Tuning a minibinder against an Aeromicrobium DUF1540 protein

The target is a DUF1540 domain-containing protein from Aeromicrobium, possibly one domain of it: MTVIDLPDVHTCSVEGCSYNSDTACHAGAITVSGSQAACGTFIDIGASGGLSKMVAKVGACHRTDCQHNDNLECGASSIAVGPGTDAADCLTYEPV

The binder starts as this 92-residue helical miniprotein: LSEDQKYLIEAIDNHLIFYKAIMKKFKKKSKVFKMAKFAFKPMKQLRKEVLSGKMESILKKLEKKYKGGNHVLALPTISEMNTRVNDAIKNQ

Here is the predicted structure of the unmutated complex.
């Protein structure tokens, strides 16, 4: 598996995140972890972070109870991030 | 550079720029500044390793370091550093 084959964050509706621009995540990489599969990369400093033309990928997911999880990688084609129990949750999370 | 290396370099550079912006915005004594500074150096080192051009070697190092499943790519390390900075912001 290569980095290019990792799933994209297709959309992120957490517009308060400093990496968010026009519902796209520009962090380059996120980690999903914690309760309800939160985006651990979420950050809000009241300003946009660095700029990138790339869409973020799911670099790791610690939710081994998700049916998409394959050895701490996400096997979904893409994910959506949005508000949930946490400020930013993986909305594609499907517990087994 | 391979496509994987190009992607990883851009992801790392995006985080490095952001950590510099944090360090300009917050006081040097604050937890947020200290955590961003703490994350900056390992992220720069990771950038050098990606530039060495040995992605399989990087993956094998990550597998050994993160025994118990964090063994895919340099991306978990990037995200872990950002998580620590975010926690510092939440707790100030």
């Amino acid at each position: 598996m290569t980095v290019i084959d990792l799933p994209d964050v297709h959309t992120c509706s957490v517009e308060g995140c400093s990496y968010n621009s026009d519902t796209a995540c520009h962090a380059g990489a996120i980690t999903v972890s914690g309760s309800q599969a939160a985006c651990g990369t979420f950050i809000d400093i009241g300003a946009s972070g660095g700029l990138s033309k790339m869409v973020a990928k799911v670099g790791a997911c610690h939710r081994t109870d998700c049916q998409h999880n394959d050895n701490l990688e996400c096997g979904a084609s893409s994910i959506a991030v949005g508000p949930g129990t946490d400020a930013a949750d993986c909305l594609t999370y499907e517990p087994v | 550079l391979s496509e994987d290396q190009k992607y990883l370099i851009e992801a790392i550079d995006n985080h490095l720029i952001f950590y510099k912006a944090i360090m300009k915005k917050f006081k040097k004594k604050s937890k947020v500044f200290k955590m961003a500074k703490f994350a900056f150096k390992p992220m720069k080192q990771l950038r050098k390793e990606v530039l060495s051009g040995k992605m399989e070697s990087i993956l094998k190092k990550l597998e050994k370091k993160y025994k118990g499943g964090n063994h895919v790519l340099a991306l978990p390390t990037i995200s872990e550093m950002n998580t620590r900075v975010n926690d510092a912001i939440k707790n100030q």

The site is made of target loops, including the N-terminus, Y19, A27 to T31, G40 to A60, and D70 to E73. All structures and binding changes here are computed predictions, not measurements. Each variant is compared with the parent sequence, meaning the best design up to that point.

What happens with N14S, A21K and K25S, all in the binder's first helix? The starting design has no reliable placement on the target, so the old residues have no contacts to describe. The variant ranks better and becomes the parent sequence. S14 rests against the target's A27, G50 and L51, K21 grazes its S48, and S25 finds no lasting partner. A small serine may suit this glycine-rich surface, but the three swaps share the credit.

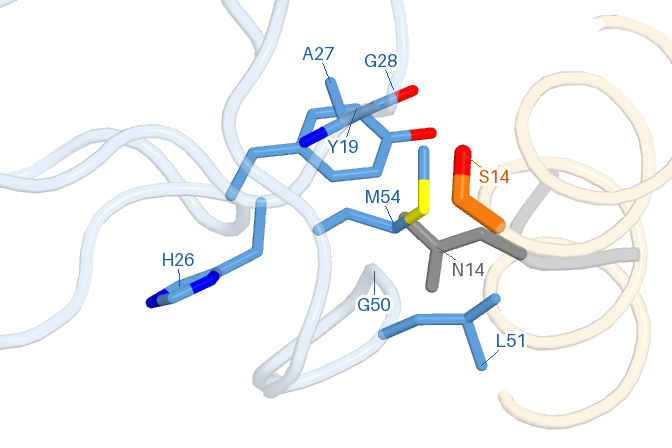
N14S near the target's A27, G50 and L51, with the old side chain gray, the new one orange and the target blue. The close-ups each come from a single predicted structure, whose polar contacts are dashed; the text goes by what most predictions agree on, which may be fewer bonds.

What about F38K, in the second helix? F38 makes no consistent contact with the target. Predicted affinity rises, and the swap is kept. K38 stays clear of the target too. Some contacts shift elsewhere, with the binder's F26 now meeting the target's I45, but nothing at position 38 explains the gain.

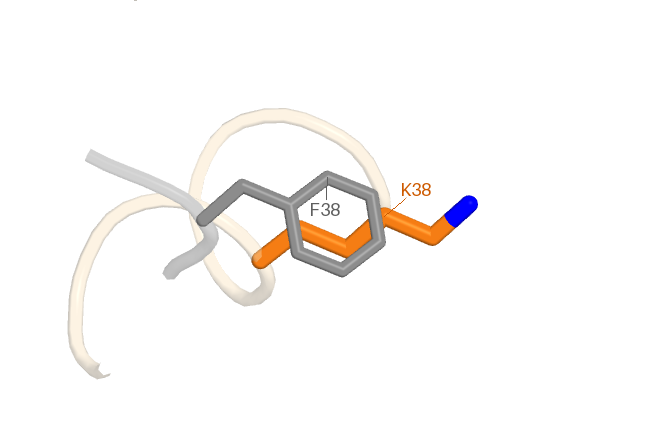
F38K, with no target residue near enough to draw.

How do P76I and N82S fare in the fourth helix? P76 only brushes the target's T31, while N82 hydrogen-bonds to the target's Y19 and T41 backbone and leans on I43. The pair is computed to be favorable, and both carry forward. The binder shifts its pose, with I76 against the target's G59 and E73, and S82 just reaching A29 and T41. Removing a proline may regularize the helix, though neither swap is tested alone.

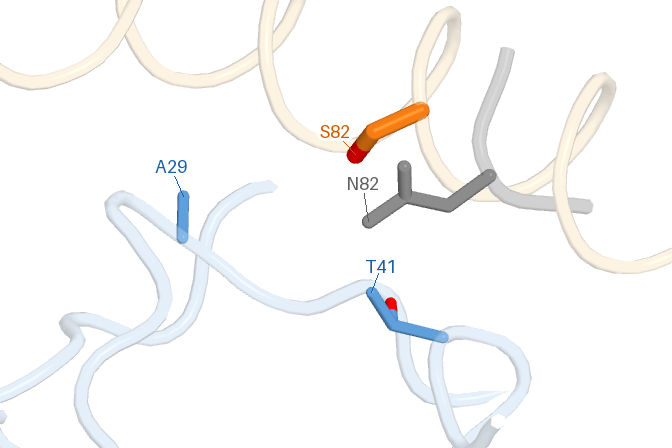
N82S beside the target's A29 and T41, with the old binder overlaid on the new pose.

What do E3L, Y66I and S79F do together? E3 skims the target's M1 and T2, and Y66 lies against its A60, L72 and E73. S79 nestles against the target's A29 and I30, hydrogen-bonding to T31 and the A60 backbone. This variant scores far below the parent sequence. L3 grazes the target's I4, I66 retains only L72, and F79 touches A29 to T31 without hydrogen bonds. Lost bonding at 79 and thinner packing at 66 are both plausible causes.

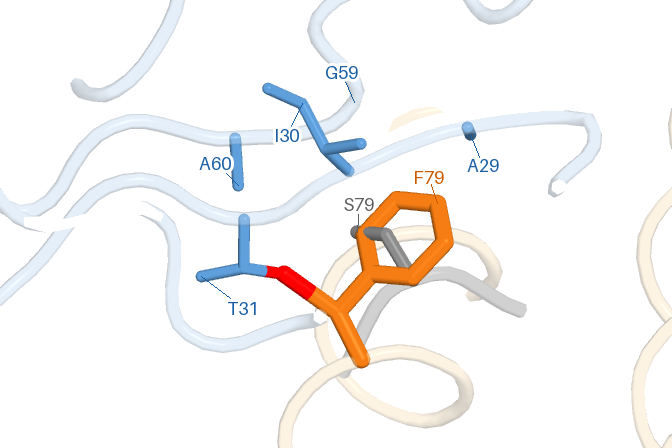
S79F among the target's A29, I30, T31 and A60.

And S14A with S79Q? S14 sits against the target's G50 and L51, and S79 bonds to its T31 and A60. Predicted affinity falls sharply. A14 keeps the same neighbors, while Q79 still bonds to T31 but loses the link to A60. That casts suspicion on position 79, where glutamine may be too long for a close approach.

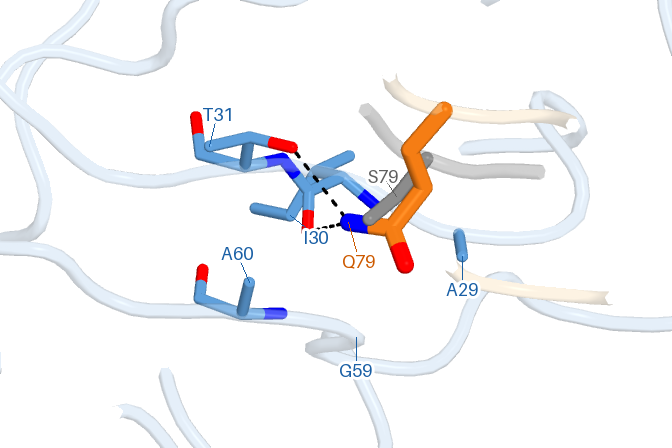
S79Q with the target's A29, I30, T31 and A60.

What comes of H15R and S82L? H15 rests on the target's Y19, and S82 lightly touches its A29 and T41. The pair is predicted to destabilize the complex. R15 bonds to the target's backbone at A27 and A29, and L82 lies against Y19 and T41. Meanwhile the binder's S79 and E80 each lose bonding to the target's T31, so the added bulk may disturb the fourth helix's seating.

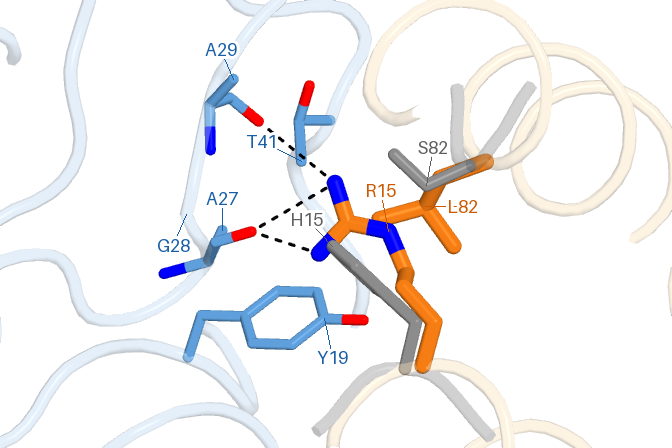
H15R and S82L near the target's Y19, A27, A29 and T41.

Does F26Y make a difference? F26, in a binder loop, leans on the target's I45. The variant ranks about level with the parent sequence, which stays in place. Y26 only skims the target's I45 and G46, and its hydroxyl finds no steady partner.

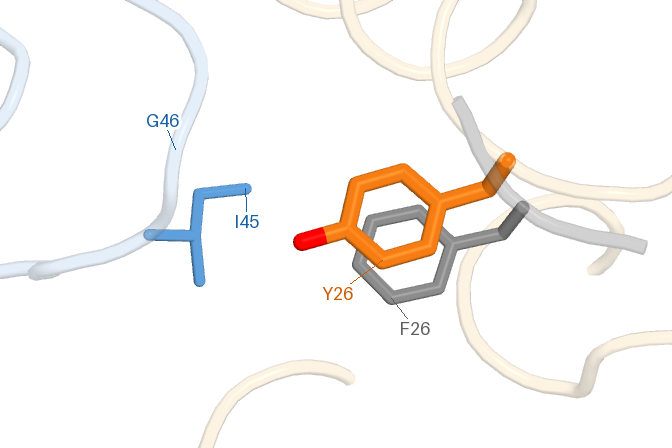
F26Y beside the target's I45 and G46.

How about D4T with S79W? D4 lies along the target's T2 to I4, hydrogen-bonding to T2 and the V3 backbone, while S79 sits against A29 and I30 and bonds to T31 and A60. The variant ranks far worse. T4 touches only the target's V3 and W79 only T31. Both positions give up their hydrogen bonds, and either loss could matter.

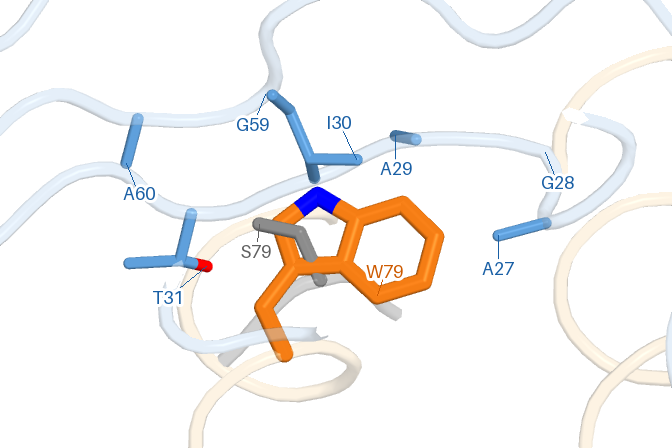
S79W near the target's A29, I30, T31 and A60.

What follows from S25K and N70E? Neither S25 nor N70 has a lasting contact with the target. The pair is predicted to stabilize the complex and joins the parent sequence, restoring the original lysine at 25. K25 reaches the backbone of the target's G46 with a hydrogen bond, while E70 has no regular partner. Lysine's reach is a reasonable explanation, although an indirect effect of E70 remains possible.

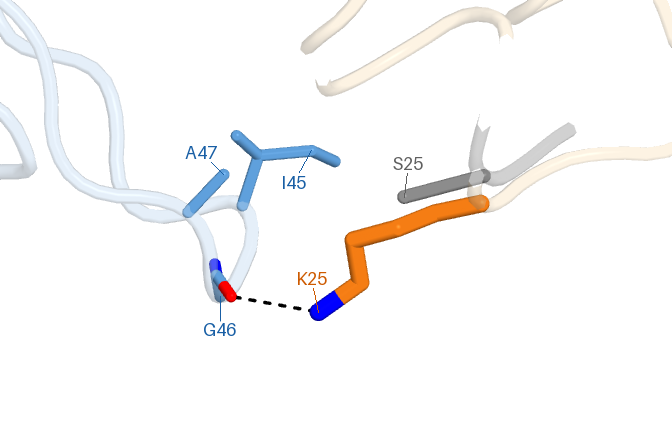
S25K next to the target's I45, G46 and A47.

Where do G68S and T83E lead? G68 bonds through its backbone to the target's E73, and T83 fits against the target's T31, G40 and T41, hydrogen-bonding to T41. The combination scores below the parent sequence. S68 still bonds to E73, but E83 loses T41 altogether. Glutamate may be too long for the spot threonine fills.

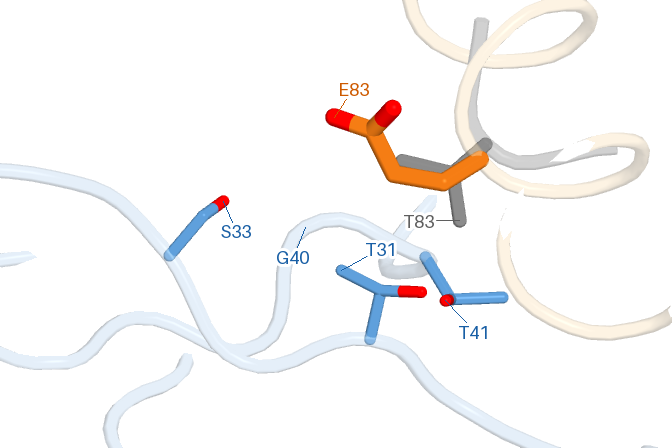
T83E among the target's T31, S33, G40 and T41.

What is the effect of E10I and F18Y? E10 brushes the target's L51 and M54. F18 is surrounded by the target's S18, Y19, I43, I45 and A47 to G49. The pair is computed to be strongly unfavorable. Yet I10 gains packing against the target's K53 and M54, and Y18 keeps every neighbor while adding a hydrogen bond to the target's S18. These local contacts do not explain the drop, though burying a hydroxyl could be costly.

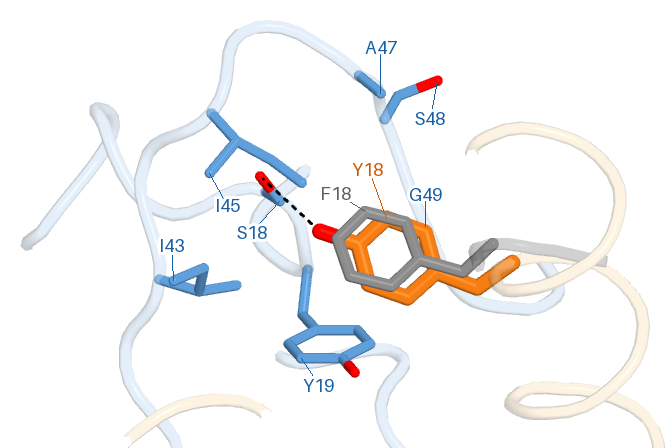
F18Y with the target's S18, Y19, I43, I45 and A47 to G49.

What if T83E is paired with M55K? M55, in the third helix, has no stable target contact, and T83 holds the target's T41 beside T31 and G40. Predicted affinity falls. K55 stays away from the target, and E83 trades T41 for a bond to the target's S33. Both variants with E83 lose the same contact, which suggests that it matters.

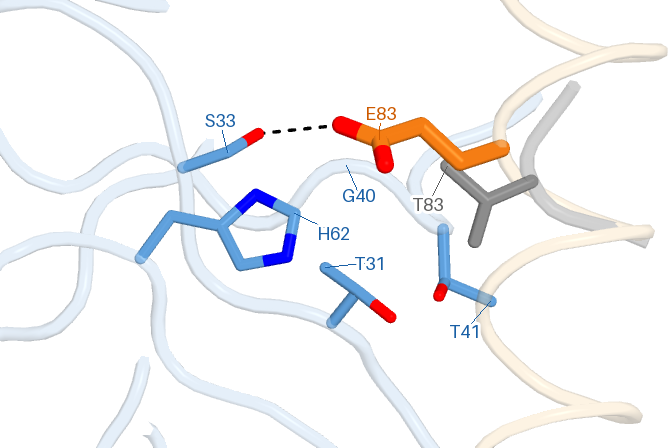
T83E near the target's T31, S33, T41 and H62.

What does G68S do alone? G68 offers the target's E73 a backbone hydrogen bond. Predicted affinity is essentially unchanged, and glycine stays. S68 preserves that bond and adds side-chain bonding to E73, for no evident benefit. This points to T83E as the likely liability when the two are combined.

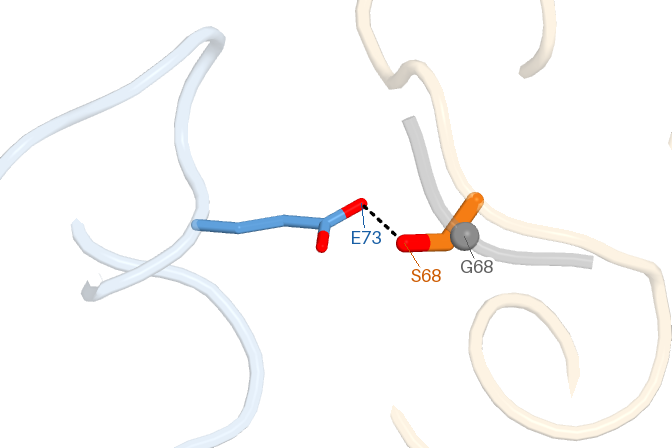
G68S beside the target's E73.

How does I76R compare? I76 sits against the target's G59. The swap ranks worse. R76 touches the target's G59 and A60, bonds to the N71 backbone and forms a salt bridge with E73, but the binder's Y66 comes away from the target's L72 and E73. The arginine seems to displace useful packing, and its charge is costly to take out of water.

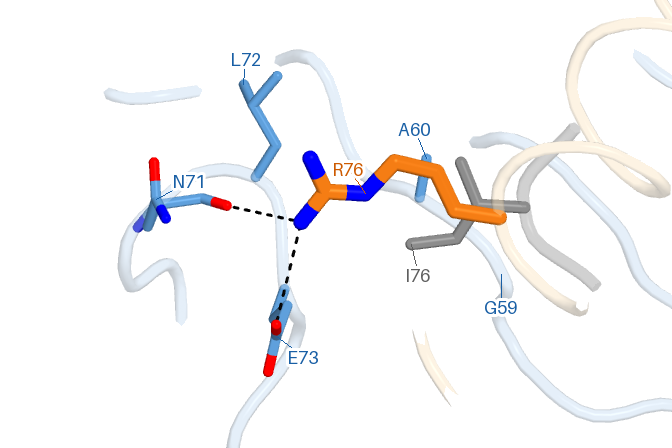
I76R with the target's G59, A60, N71, L72 and E73.

What about S79A by itself? In the current parent sequence, S79 hydrogen-bonds to the target's backbone from A29 to T31 and to the T31 side chain. The swap is computed to be unfavorable. A79 still fits against A29 and I30 but keeps only its own backbone bond to T31, and the binder's T83 and N86 lose contacts too. Since alanine is simply serine without the hydroxyl, small size appears insufficient here.

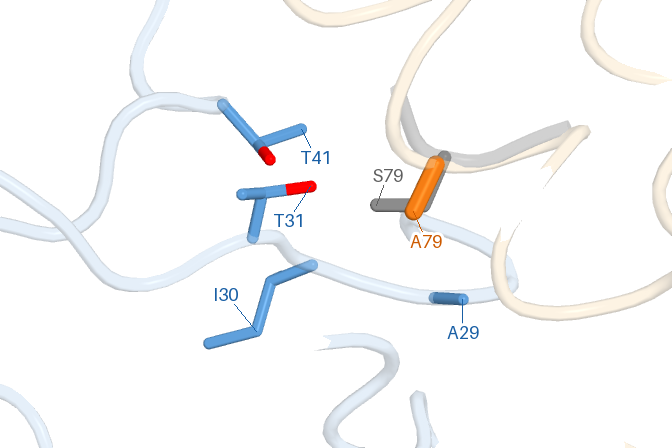
S79A beside the target's A29, I30, T31 and T41.

And S79G with N86H? S79 bonds along the target's A29 to T31, while N86 bonds to its Y19 and T41 backbone and rests on I43. The pair is predicted to destabilize the complex severely. G79 retains just the backbone bond to T31, and H86 keeps the T41 bond but merely touches Y19. Glycine lacks the hydroxyl and may loosen the helix, though N86H could contribute.

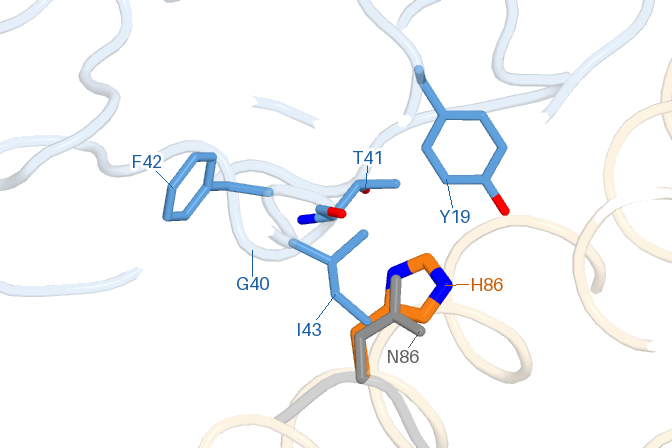
N86H among the target's Y19, T41 and I43.

What happens with H15W and I89K? H15 lies on the target's Y19, and I89 on its I43 and I45. The variant scores below the parent sequence. W15 bonds to Y19 and extends to the target's A29, while K89 gives up I45 and bonds to the target's D44 backbone. Lysine may be a poor match for that greasy patch, or tryptophan too large.

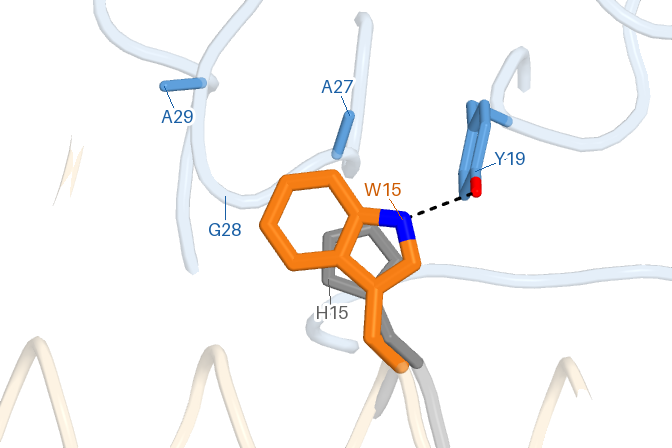
H15W near the target's Y19, A27, G28 and A29.

What does N86R do? N86 links the target's Y19 and T41 through hydrogen bonds and touches I43. Predicted affinity falls. R86 loses all of these and rests on the target's F42, while the binder's T83 lets go of T41. Asparagine's short amide probably matches the spacing of these partners better than arginine or histidine does.

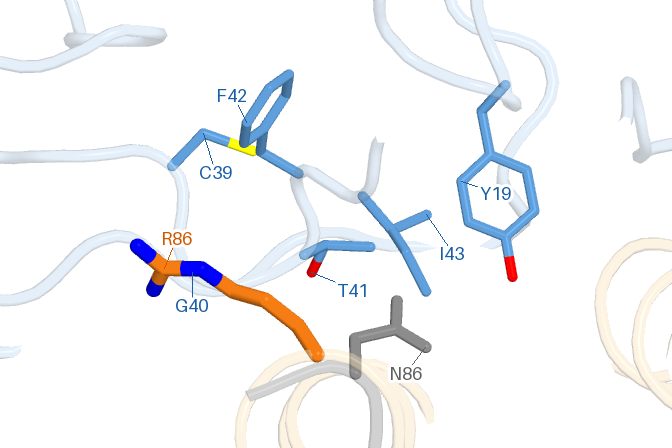
N86R with the target's Y19, T41, F42 and I43.

The best design overall is the one produced by S25K and N70E. It ranks far better than the start, with a confidently predicted interface, and its net changes are N14S, A21K, F38K, N70E, P76I and N82S: LSEDQKYLIEAIDSHLIFYKKIMKKFKKKSKVFKMAKKAFKPMKQLRKEVLSGKMESILKKLEKKYKGGEHVLALITISEMSTRVNDAIKNQ

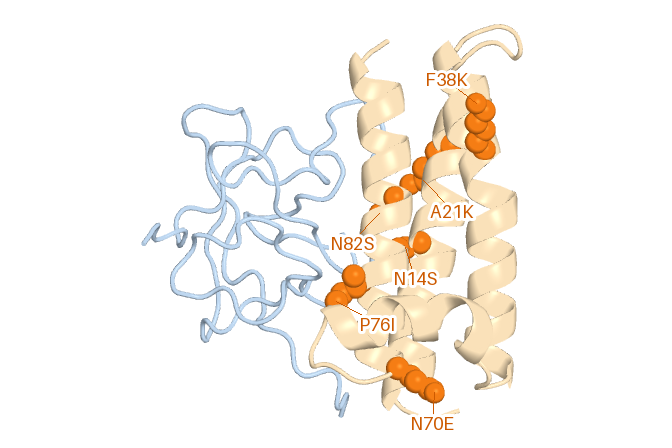
The final complex, with the target pale blue, the binder pale orange and side chains that differ from the start as orange spheres.

For this target, the predictions favor a fourth helix with short polar side chains that can bond to the loops. The evidence is clearest for serine at binder position 79, against the target's A29 to T31, and asparagine at 86, between the target's Y19 and T41. Threonine at 83 also appears preferred, and isoleucine beats arginine at 76.

Support elsewhere comes from combined swaps and the modelled contacts. The binder's F18 and I89 cover the target's I43 and I45, and Y66 rests on its L72 and E73. In the first helix, D4 holds the target's N-terminus, S14 and H15 fit compactly, and K25 reaches the target's G46. Positions 26 and 68 tolerate conservative changes. The predictions argue against enlarging the side chain at 79 or removing its hydroxyl, and against long charged residues at 76, 83 and 86, even when they offer a new hydrogen bond or salt bridge.